# Substitutions in an antibody Fv against signal recognition particle 19 kDa protein

The target is signal recognition particle 19 kDa protein from unclassified Candidatus Bathyarchaeota.

Target sequence: MMLASNSKSIMPTNRGRIMHKKDKIILWPIYFDAAKTRGQGRRVPKTLAVPSPRIDELKEAVERLGLKYEMLLEASYPKTPWLKTGALLIDRNEKKNDLVKKVAKQLLKLREKFSSK

Starting Fv, with heavy (HC) and light (LC) chains each numbered sequentially: VH: EVQLQESGPSLVKPSQTLSLTCSVTGDSVTSGAWSWIRKFPGNKLEYMGYILSSGKTYYHPSLKSRISITRDTSKNQHYLQLSSVTTEDTATYYCANLQGDYWGEGTLVTVSA VL: DIVLTQSPATLSVTPGDSVSLSCRASQSVRFFLHWYQQKSHESPRLLIKYTDELESGIPSRFSGSGSGTDFTLSINSVETEDFGMYFCQQDIYNSATFGGGTKLEIK

Predicted complex (target, then binder):
Amino acid sequence: MMLASNSKSIMPTNRGRIMHKKDKIILWPIYFDAAKTRGQGRRVPKTLAVPSPRIDELKEAVERLGLKYEMLLEASYPKTPWLKTGALLIDRNEKKNDLVKKVAKQLLKLREKFSSK
Amino acid sequence: EVQLQESGPSLVKPSQTLSLTCSVTGDSVTSGAWSWIRKFPGNKLEYMGYILSSGKTYYHPSLKSRISITRDTSKNQHYLQLSSVTTEDTATYYCANLQGDYWGEGTLVTVSA
Amino acid sequence: DIVLTQSPATLSVTPGDSVSLSCRASQSVRFFLHWYQQKSHESPRLLIKYTDELESGIPSRFSGSGSGTDFTLSINSVETEDFGMYFCQQDIYNSATFGGGTKLEIK
């Protein structure tokens, strides 16, 4: 499901395009998957990635970053339409690559468990 | 611009419950992680806990039996309650959103008989 | 719990000196170590995040380094506005802790 921005003023970007629909950033779990190649959809170095990231983990990472988001629970990454992994739509006006890096660091933190008990 | 402001009593008696309010403007309390931090005499900082947009909370283990962090989305506020206070709870209390580096001005709370 | 030990407790310097402040963690925090400054009568301010990432608006004379358990905040050519308290903070798990602080004061 796509949510439209209400009452948002239209502003040109440094690329000269209308930005009102592009003010939101979609995050797919595959962006952060250590088991995938960049060609398959990974967007971070393997050192910042985790194996088999889940949408609930992305949600918690985004919450810890204090970001506004919407869950698209039934969404599928375009190259794997048979996998309903979900996605997050982030209401943020920053570079996508910077946001993806921030989320990756939070996912790493969520997976860092104190293993000695 | 996000702004945070602490409010509440400046003096609390031992064994009472300390109650503080953080009023947030420029962002929604349902968006983010909202923290309480205190600074003791002697310039020592203690991270007390936080509340997430989901309503989940984390409390520092040393405070877990006495602390509660809650929110009221209609007032855009979040709250700290610390029960059974002693003089050792005298500190300047800050509310914060650490991800955005937003801090309140802090409020000094003295616990004294 | 993860304990952060900062040293020295107090560092007295003359403006123009270059200094290093140490933070040692009781167990690895990987790169999840941040540095804050707090001047008298002000709220804390983030300087460095994730070990070595300079926060926007912070002068380039501040830098961070280290990993795991040993971390350093460096100030190249201290200026008069730099005097105050410096805290390291870790948040690797669901918990967060601050170090005991280093007071940077004029000699």

All structures and binding outcomes here are computational predictions rather than measurements.

## Step 1. HC 52 and LC 30

The complex bearing HC p.Leu52Arg/LC p.Arg30Asn is likely much looser than with the starting design, which remains the template, the best design so far. Originally, HC Leu52 rests against target Arg64, and LC Arg30 forms a salt bridge with target Glu112. The variant cannot be placed reliably. Repulsion near Arg64 and loss of the bridge are both plausible causes, but their effects cannot be separated.

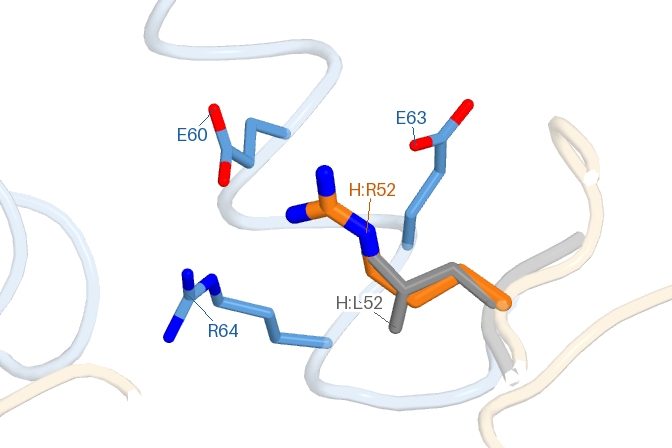
HC p.Leu52Arg overlaid on the template's pose, with the old side chain gray, the new one orange, and target Glu60, Glu63 and Arg64 blue. These views use one predicted model apiece and draw its polar contacts as dashes; some don't hold up in repeat predictions, and the text doesn't count them.

## Step 2. HC 52

The HC p.Leu52Tyr variant, modelled with the target, is seemingly a weaker binder. Leucine lies against target Arg64, whereas tyrosine yields no dependable model. The larger, more rigid ring may fit this space poorly, and leucine stays.

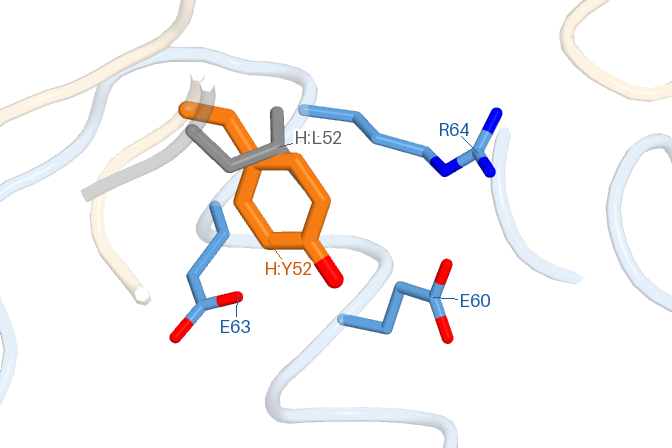
HC p.Leu52Tyr overlaid on the template's pose, near target Glu60, Glu63 and Arg64.

## Step 3. LC 94

Introduce LC p.Asn94Arg and the result is a predicted decline in binding. The template's asparagine hydrogen-bonds to target Arg64. The variant's placement is uncertain, but arginine would presumably bring two positive charges together, and it is not kept.

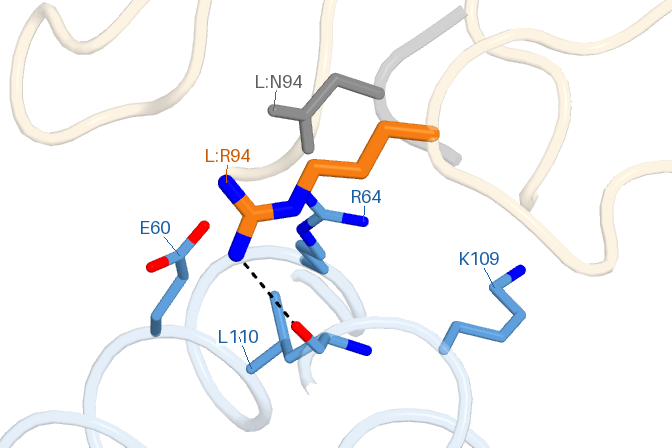
LC p.Asn94Arg with target Glu60, Arg64, Lys109 and Leu110.

## Step 4. LC 91

The prediction for LC p.Asp91Gln is much poorer binding. Aspartate holds target Lys109 through a salt bridge, packing and a backbone hydrogen bond. With glutamine, which is longer and neutral, no convincing complex emerges. This suggests that the lysine needs a compact, negative partner, and aspartate is retained.

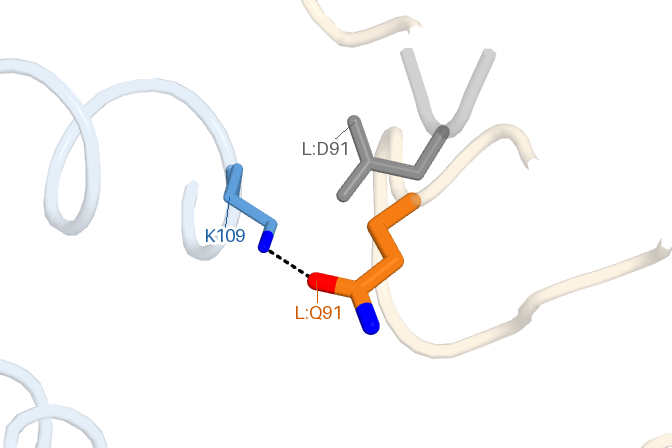
LC p.Asp91Gln beside target Lys109.

## Step 5. HC 32, HC 54 and LC 50

The complex bearing HC p.Gly32Ser/HC p.Ser54Asn/LC p.Tyr50Trp is likely about as tight as with the template, which stays unchanged. LC Trp50 keeps tyrosine's packing against target Lys105 but lacks its hydrogen bond to Gln106. The two HC positions, already marginal, retain only a faint contact between HC Ser32 and target Gly66.

Elsewhere, HC Leu98 gains packing against target Arg64, LC Asn94 trades its bond to Arg64 for contact with Lys113, and LC Tyr93 leaves target Lys113 and Phe114. These gains and losses may cancel.

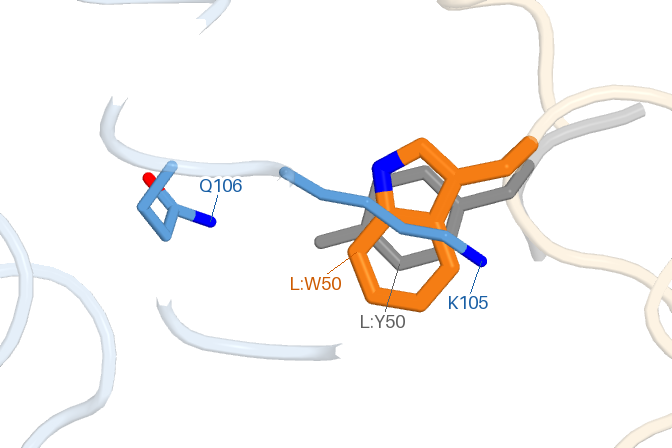
LC p.Tyr50Trp with target Lys105 and Gln106.

## Step 6. LC 50

Modelled with the target, the LC p.Tyr50Leu variant appears to be a far weaker binder and is discarded. Tyrosine contacts target Lys105 and Gln106, while leucine gives no trustworthy arrangement. Since tryptophan is tolerated in step 5, albeit with other substitutions, a broad aromatic face against the lysine probably matters more than the hydrogen bond.

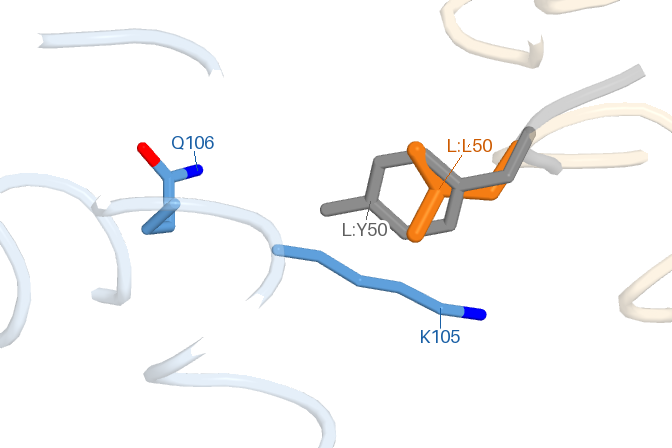
LC p.Tyr50Leu with target Lys105 and Gln106.

## Step 7. LC 94

Introducing LC p.Asn94Glu brings a predicted improvement in binding. The hydrogen bond to target Arg64 becomes a salt bridge, although LC Asp91 loses its packing against target Lys109. Glutamate now ranks above asparagine, and asparagine above arginine, the order expected if charge complementarity governs this position. The variant becomes the template.

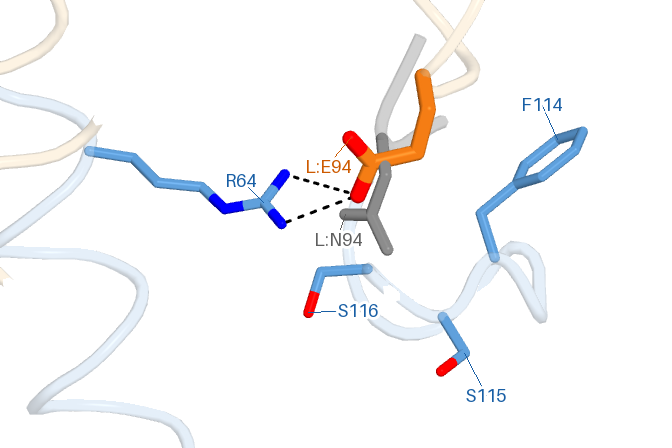
LC p.Asn94Glu with target Arg64, Phe114, Ser115 and Ser116.

## Step 8. LC 32, LC 50 and LC 93

The computed verdict on LC p.Phe32Glu/p.Tyr50Leu/p.Tyr93Asp is poorer binding. LC Glu32 still lies against target Lys109 but loses Leu108. LC Leu50 only grazes target Lys105, and LC Asp93 gives up target Glu112 for a slight touch on Lys113.

The Fv shifts, gaining HC contacts with target Glu60, Arg64 and Lys68. These apparently fail to make up for the missing aromatic rings, though no single substitution can be blamed. None is kept.

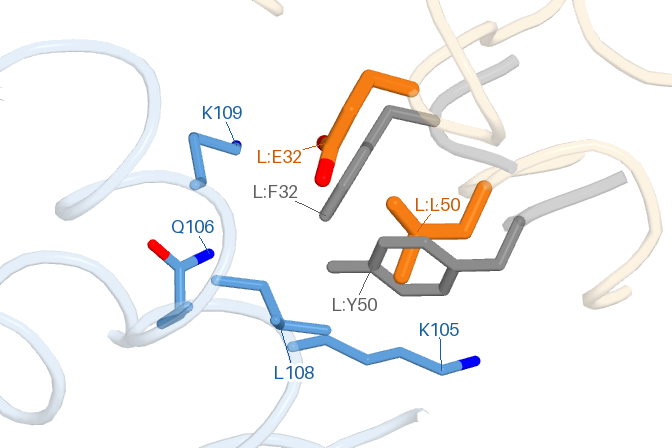
LC p.Phe32Glu/p.Tyr50Leu with target Lys105, Gln106, Leu108 and Lys109.

## Step 9. HC 31 and LC 93

The complex bearing HC p.Ser31Thr/LC p.Tyr93Phe is likely tighter than with the template. LC Phe93, lacking the hydroxyl, keeps its contact with target Glu112 and adds Lys113. HC Thr31 loses serine's hydrogen bond to the target Gly66 backbone, but neighbouring HC Gly32 gains a backbone-to-backbone bond there. Either substitution could supply the benefit, and both enter the template.

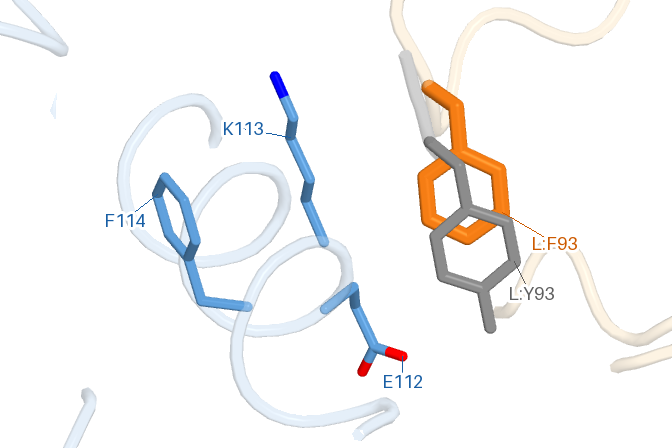
LC p.Tyr93Phe with target Glu112, Lys113 and Phe114.

## Step 10. LC 94

The modelled LC p.Glu94Asn variant is seemingly a much weaker binder. In this template, glutamate forms salt bridges with both target Arg64 and Lys113, whereas asparagine offers only a hydrogen bond to Arg64. The Fv moves, and its HC bonds to target Gly66 disappear. This reversion supports the case for a negative charge, and glutamate stays.

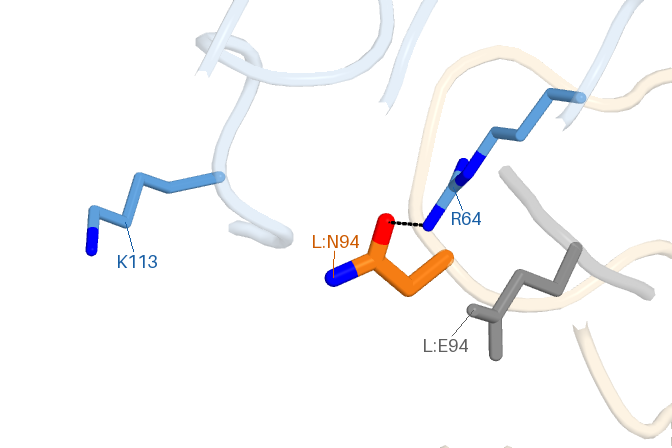
LC p.Glu94Asn with target Arg64 and Lys113.

## Step 11. HC 53

Introduce HC p.Ser53Asn and predicted binding declines. Serine sits against target Gly66 and hydrogen-bonds to its backbone, while asparagine makes no lasting contact. New HC bonds form to the backbone of target Glu63 and Arg64, but HC Gly32 releases Gly66 and some LC packing is lost. The smaller serine may better suit this close approach and is retained.

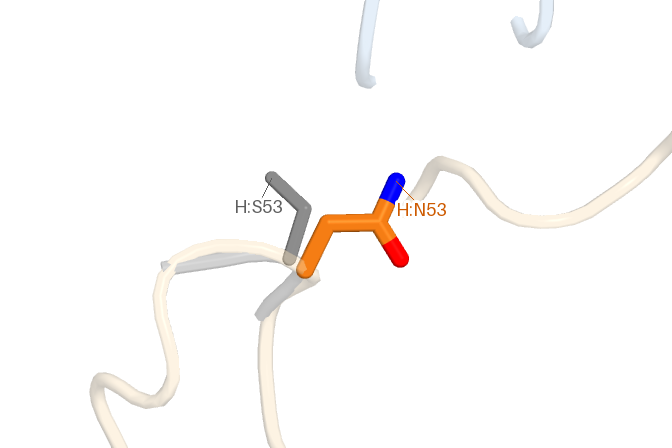
HC p.Ser53Asn, with the template overlaid on the new pose and no target residue near enough to draw.

## Step 12. LC 30

For LC p.Arg30Gly, the prediction is poorer binding. Arginine both lies against target Glu112 and pairs with its charge, and glycine does neither. LC Phe93 also loses packing against Glu112, as does LC Glu94 against target Arg64. Removing the side chain may therefore loosen the wider interface, and arginine stays.

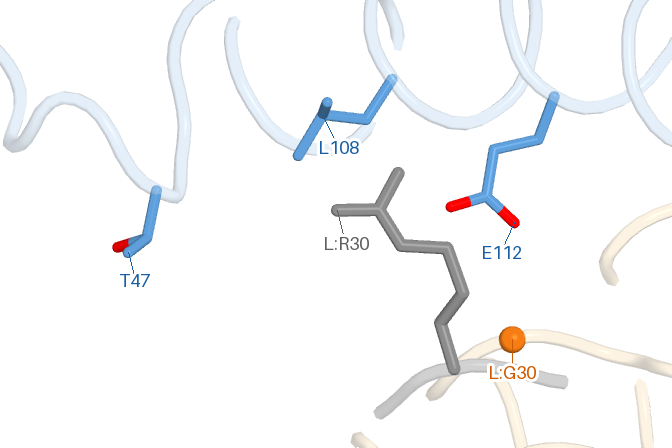
LC p.Arg30Gly with target Thr47, Leu108 and Glu112.

## Step 13. LC 50

The complex bearing LC p.Tyr50Leu is likely far looser than with the current template. As in step 6, the variant has no reliable placement and is dropped. Here tyrosine only packs against target Lys105, without the bond to Gln106, strengthening the inference that the ring itself matters.

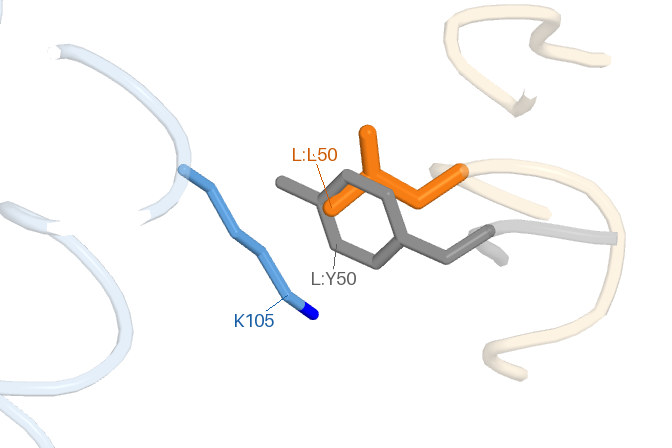
LC p.Tyr50Leu beside target Lys105.

## Step 14. LC 92

In the model, the LC p.Ile92Val variant appears to be a weaker binder. Isoleucine presses against target Glu112, while valine, one carbon smaller, merely brushes Lys109, Glu112 and Lys113. Adjacent LC Phe93 and LC Glu94 also lose packing. This loop seems to need the extra bulk to sit against the target helix, and valine is rejected.

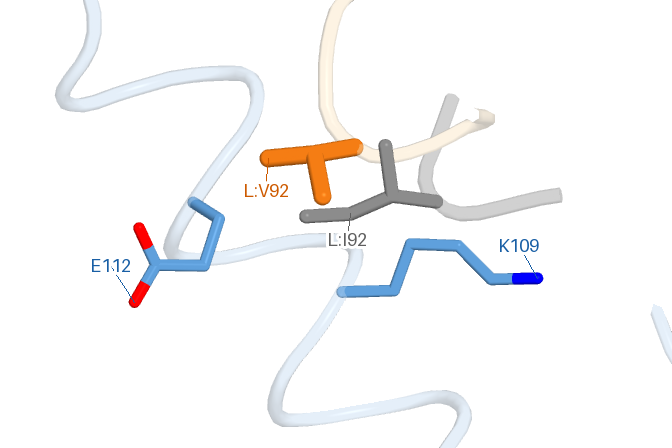
LC p.Ile92Val with target Lys109 and Glu112.

## Step 15. LC 55

Introducing LC p.Glu55Val gives a computed improvement in binding, and valine joins the template. Neither residue touches the target consistently, so direct contacts do not explain the gain. Elsewhere, HC Ala33 and HC Tyr50 engage target Arg64, and HC Leu52 meets target Glu60. The HC bonds to target Gly66 are lost, along with LC Arg30 packing against Glu112. The effect may be indirect.

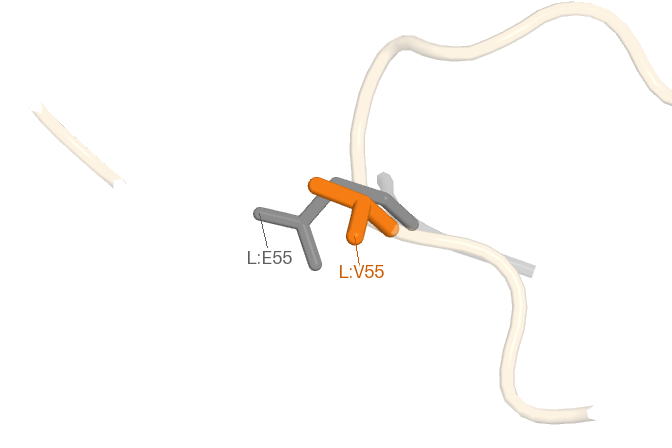
LC p.Glu55Val, with the template overlaid on the new pose and no target residue near enough to draw.

## Step 16. LC 96

The expected result of LC p.Ala96Pro is poorer binding. Neither residue has a stable target contact, though HC Ala33 loses target Arg64 while LC Phe93 gains target Lys113. Proline may constrain the loop unfavorably, but the contacts leave the cause unclear. Alanine stays.

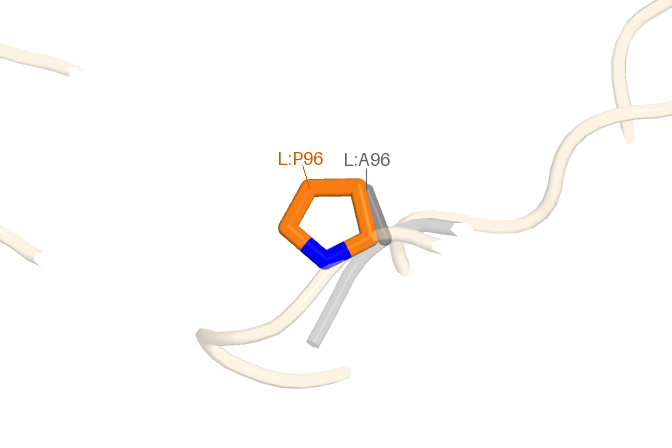
LC p.Ala96Pro, with no target residue close enough to show.

## Step 17. LC 52 and LC 92

The complex bearing LC p.Asp52Ser/p.Ile92Leu is likely looser than with the template. LC Leu92 meets target Glu112 as isoleucine does, and LC 52 makes no persistent contact in either form. The Fv nevertheless shifts, losing HC contacts with target Glu60, Glu63 and Arg64 while gaining one with Gly66. That movement may explain the decline, but cannot be assigned to either substitution. The pair is set aside.

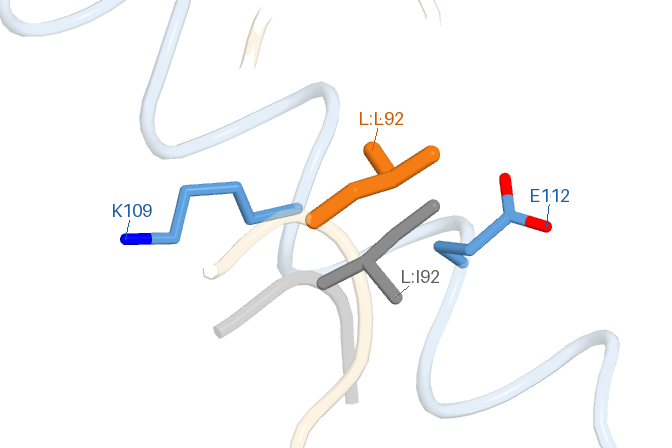
LC p.Ile92Leu with target Lys109 and Glu112.

## Step 18. HC 30, LC 92 and LC 95

The HC p.Thr30Ala/LC p.Ile92Leu/LC p.Ser95Pro variant, modelled with the target, is seemingly a stronger binder and becomes the template. LC Leu92 now reaches target Lys109 as well as Glu112, while the other two positions have no regular target contact before or after. The gain comes despite loss of the LC Arg30 salt bridge to Glu112 and of LC Phe31 packing against target Leu108.

Proline might shape the loop to suit leucine. However, leucine also appears in the unsuccessful step 17, so the credit belongs only to the combination.

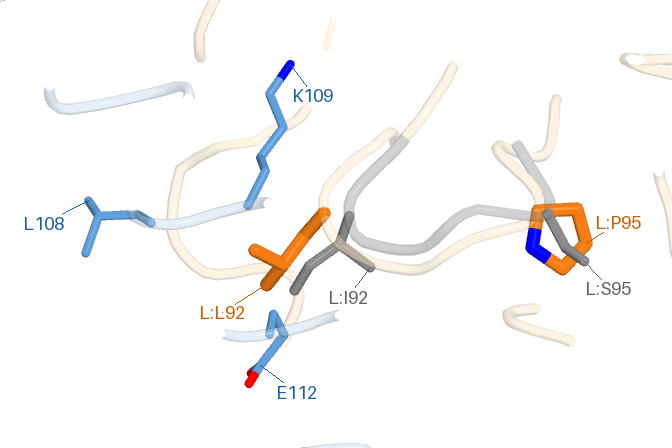
LC p.Ile92Leu/p.Ser95Pro with target Leu108, Lys109 and Glu112.

## The resulting design

The best design overall comes from step 18: VH: EVQLQESGPSLVKPSQTLSLTCSVTGDSVATGAWSWIRKFPGNKLEYMGYILSSGKTYYHPSLKSRISITRDTSKNQHYLQLSSVTTEDTATYYCANLQGDYWGEGTLVTVSA VL: DIVLTQSPATLSVTPGDSVSLSCRASQSVRFFLHWYQQKSHESPRLLIKYTDELVSGIPSRFSGSGSGTDFTLSINSVETEDFGMYFCQQDLFEPATFGGGTKLEIK

It carries HC p.Thr30Ala/p.Ser31Thr and LC p.Glu55Val/p.Ile92Leu/p.Tyr93Phe/p.Asn94Glu/p.Ser95Pro. It is predicted to bind far better than the starting Fv, and its interface is modelled with confidence.

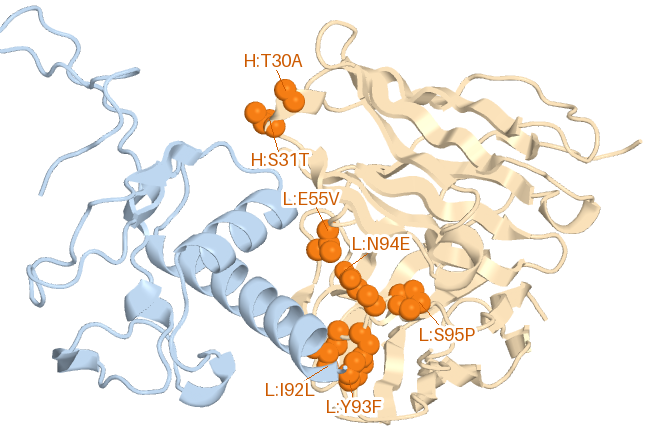
The final complex, with the target pale blue, the binder pale orange and side chains that differ from the start as orange spheres.

## What this target wants from a binder

The predictions favor acidic partners for the target's basic helical surface. LC Asp91 pairs with Lys109, and LC Glu94 with Arg64 and Lys113. LC Glu53 pairs with target Lys105, although its contribution is untested.

They also favor substantial packing against the carbon chains of the target's charged residues. This means an aromatic ring at LC 50 for Lys105, isoleucine or, in a suitable context, leucine at LC 92 for Glu112, and probably rings at LC 32 and LC 93. Arginine is preferred at LC 30, where it ends up bonded to the backbone of target Thr47.

Around target Glu60, Glu63 and Arg64, the models favor leucine at HC 52 with a small serine beside it at HC 53. HC Tyr50, Ser54, Lys56 and Gln99 supply polar contacts to the same patch.

The predictions argue against neutral amides at LC 91 or LC 94, positive charge facing target Arg64, tyrosine at HC 52, leucine at LC 50, glycine at LC 30, valine at LC 92 and proline at LC 96. Positions without direct contacts also deserve attention, as the predicted preference for LC Val55 shows.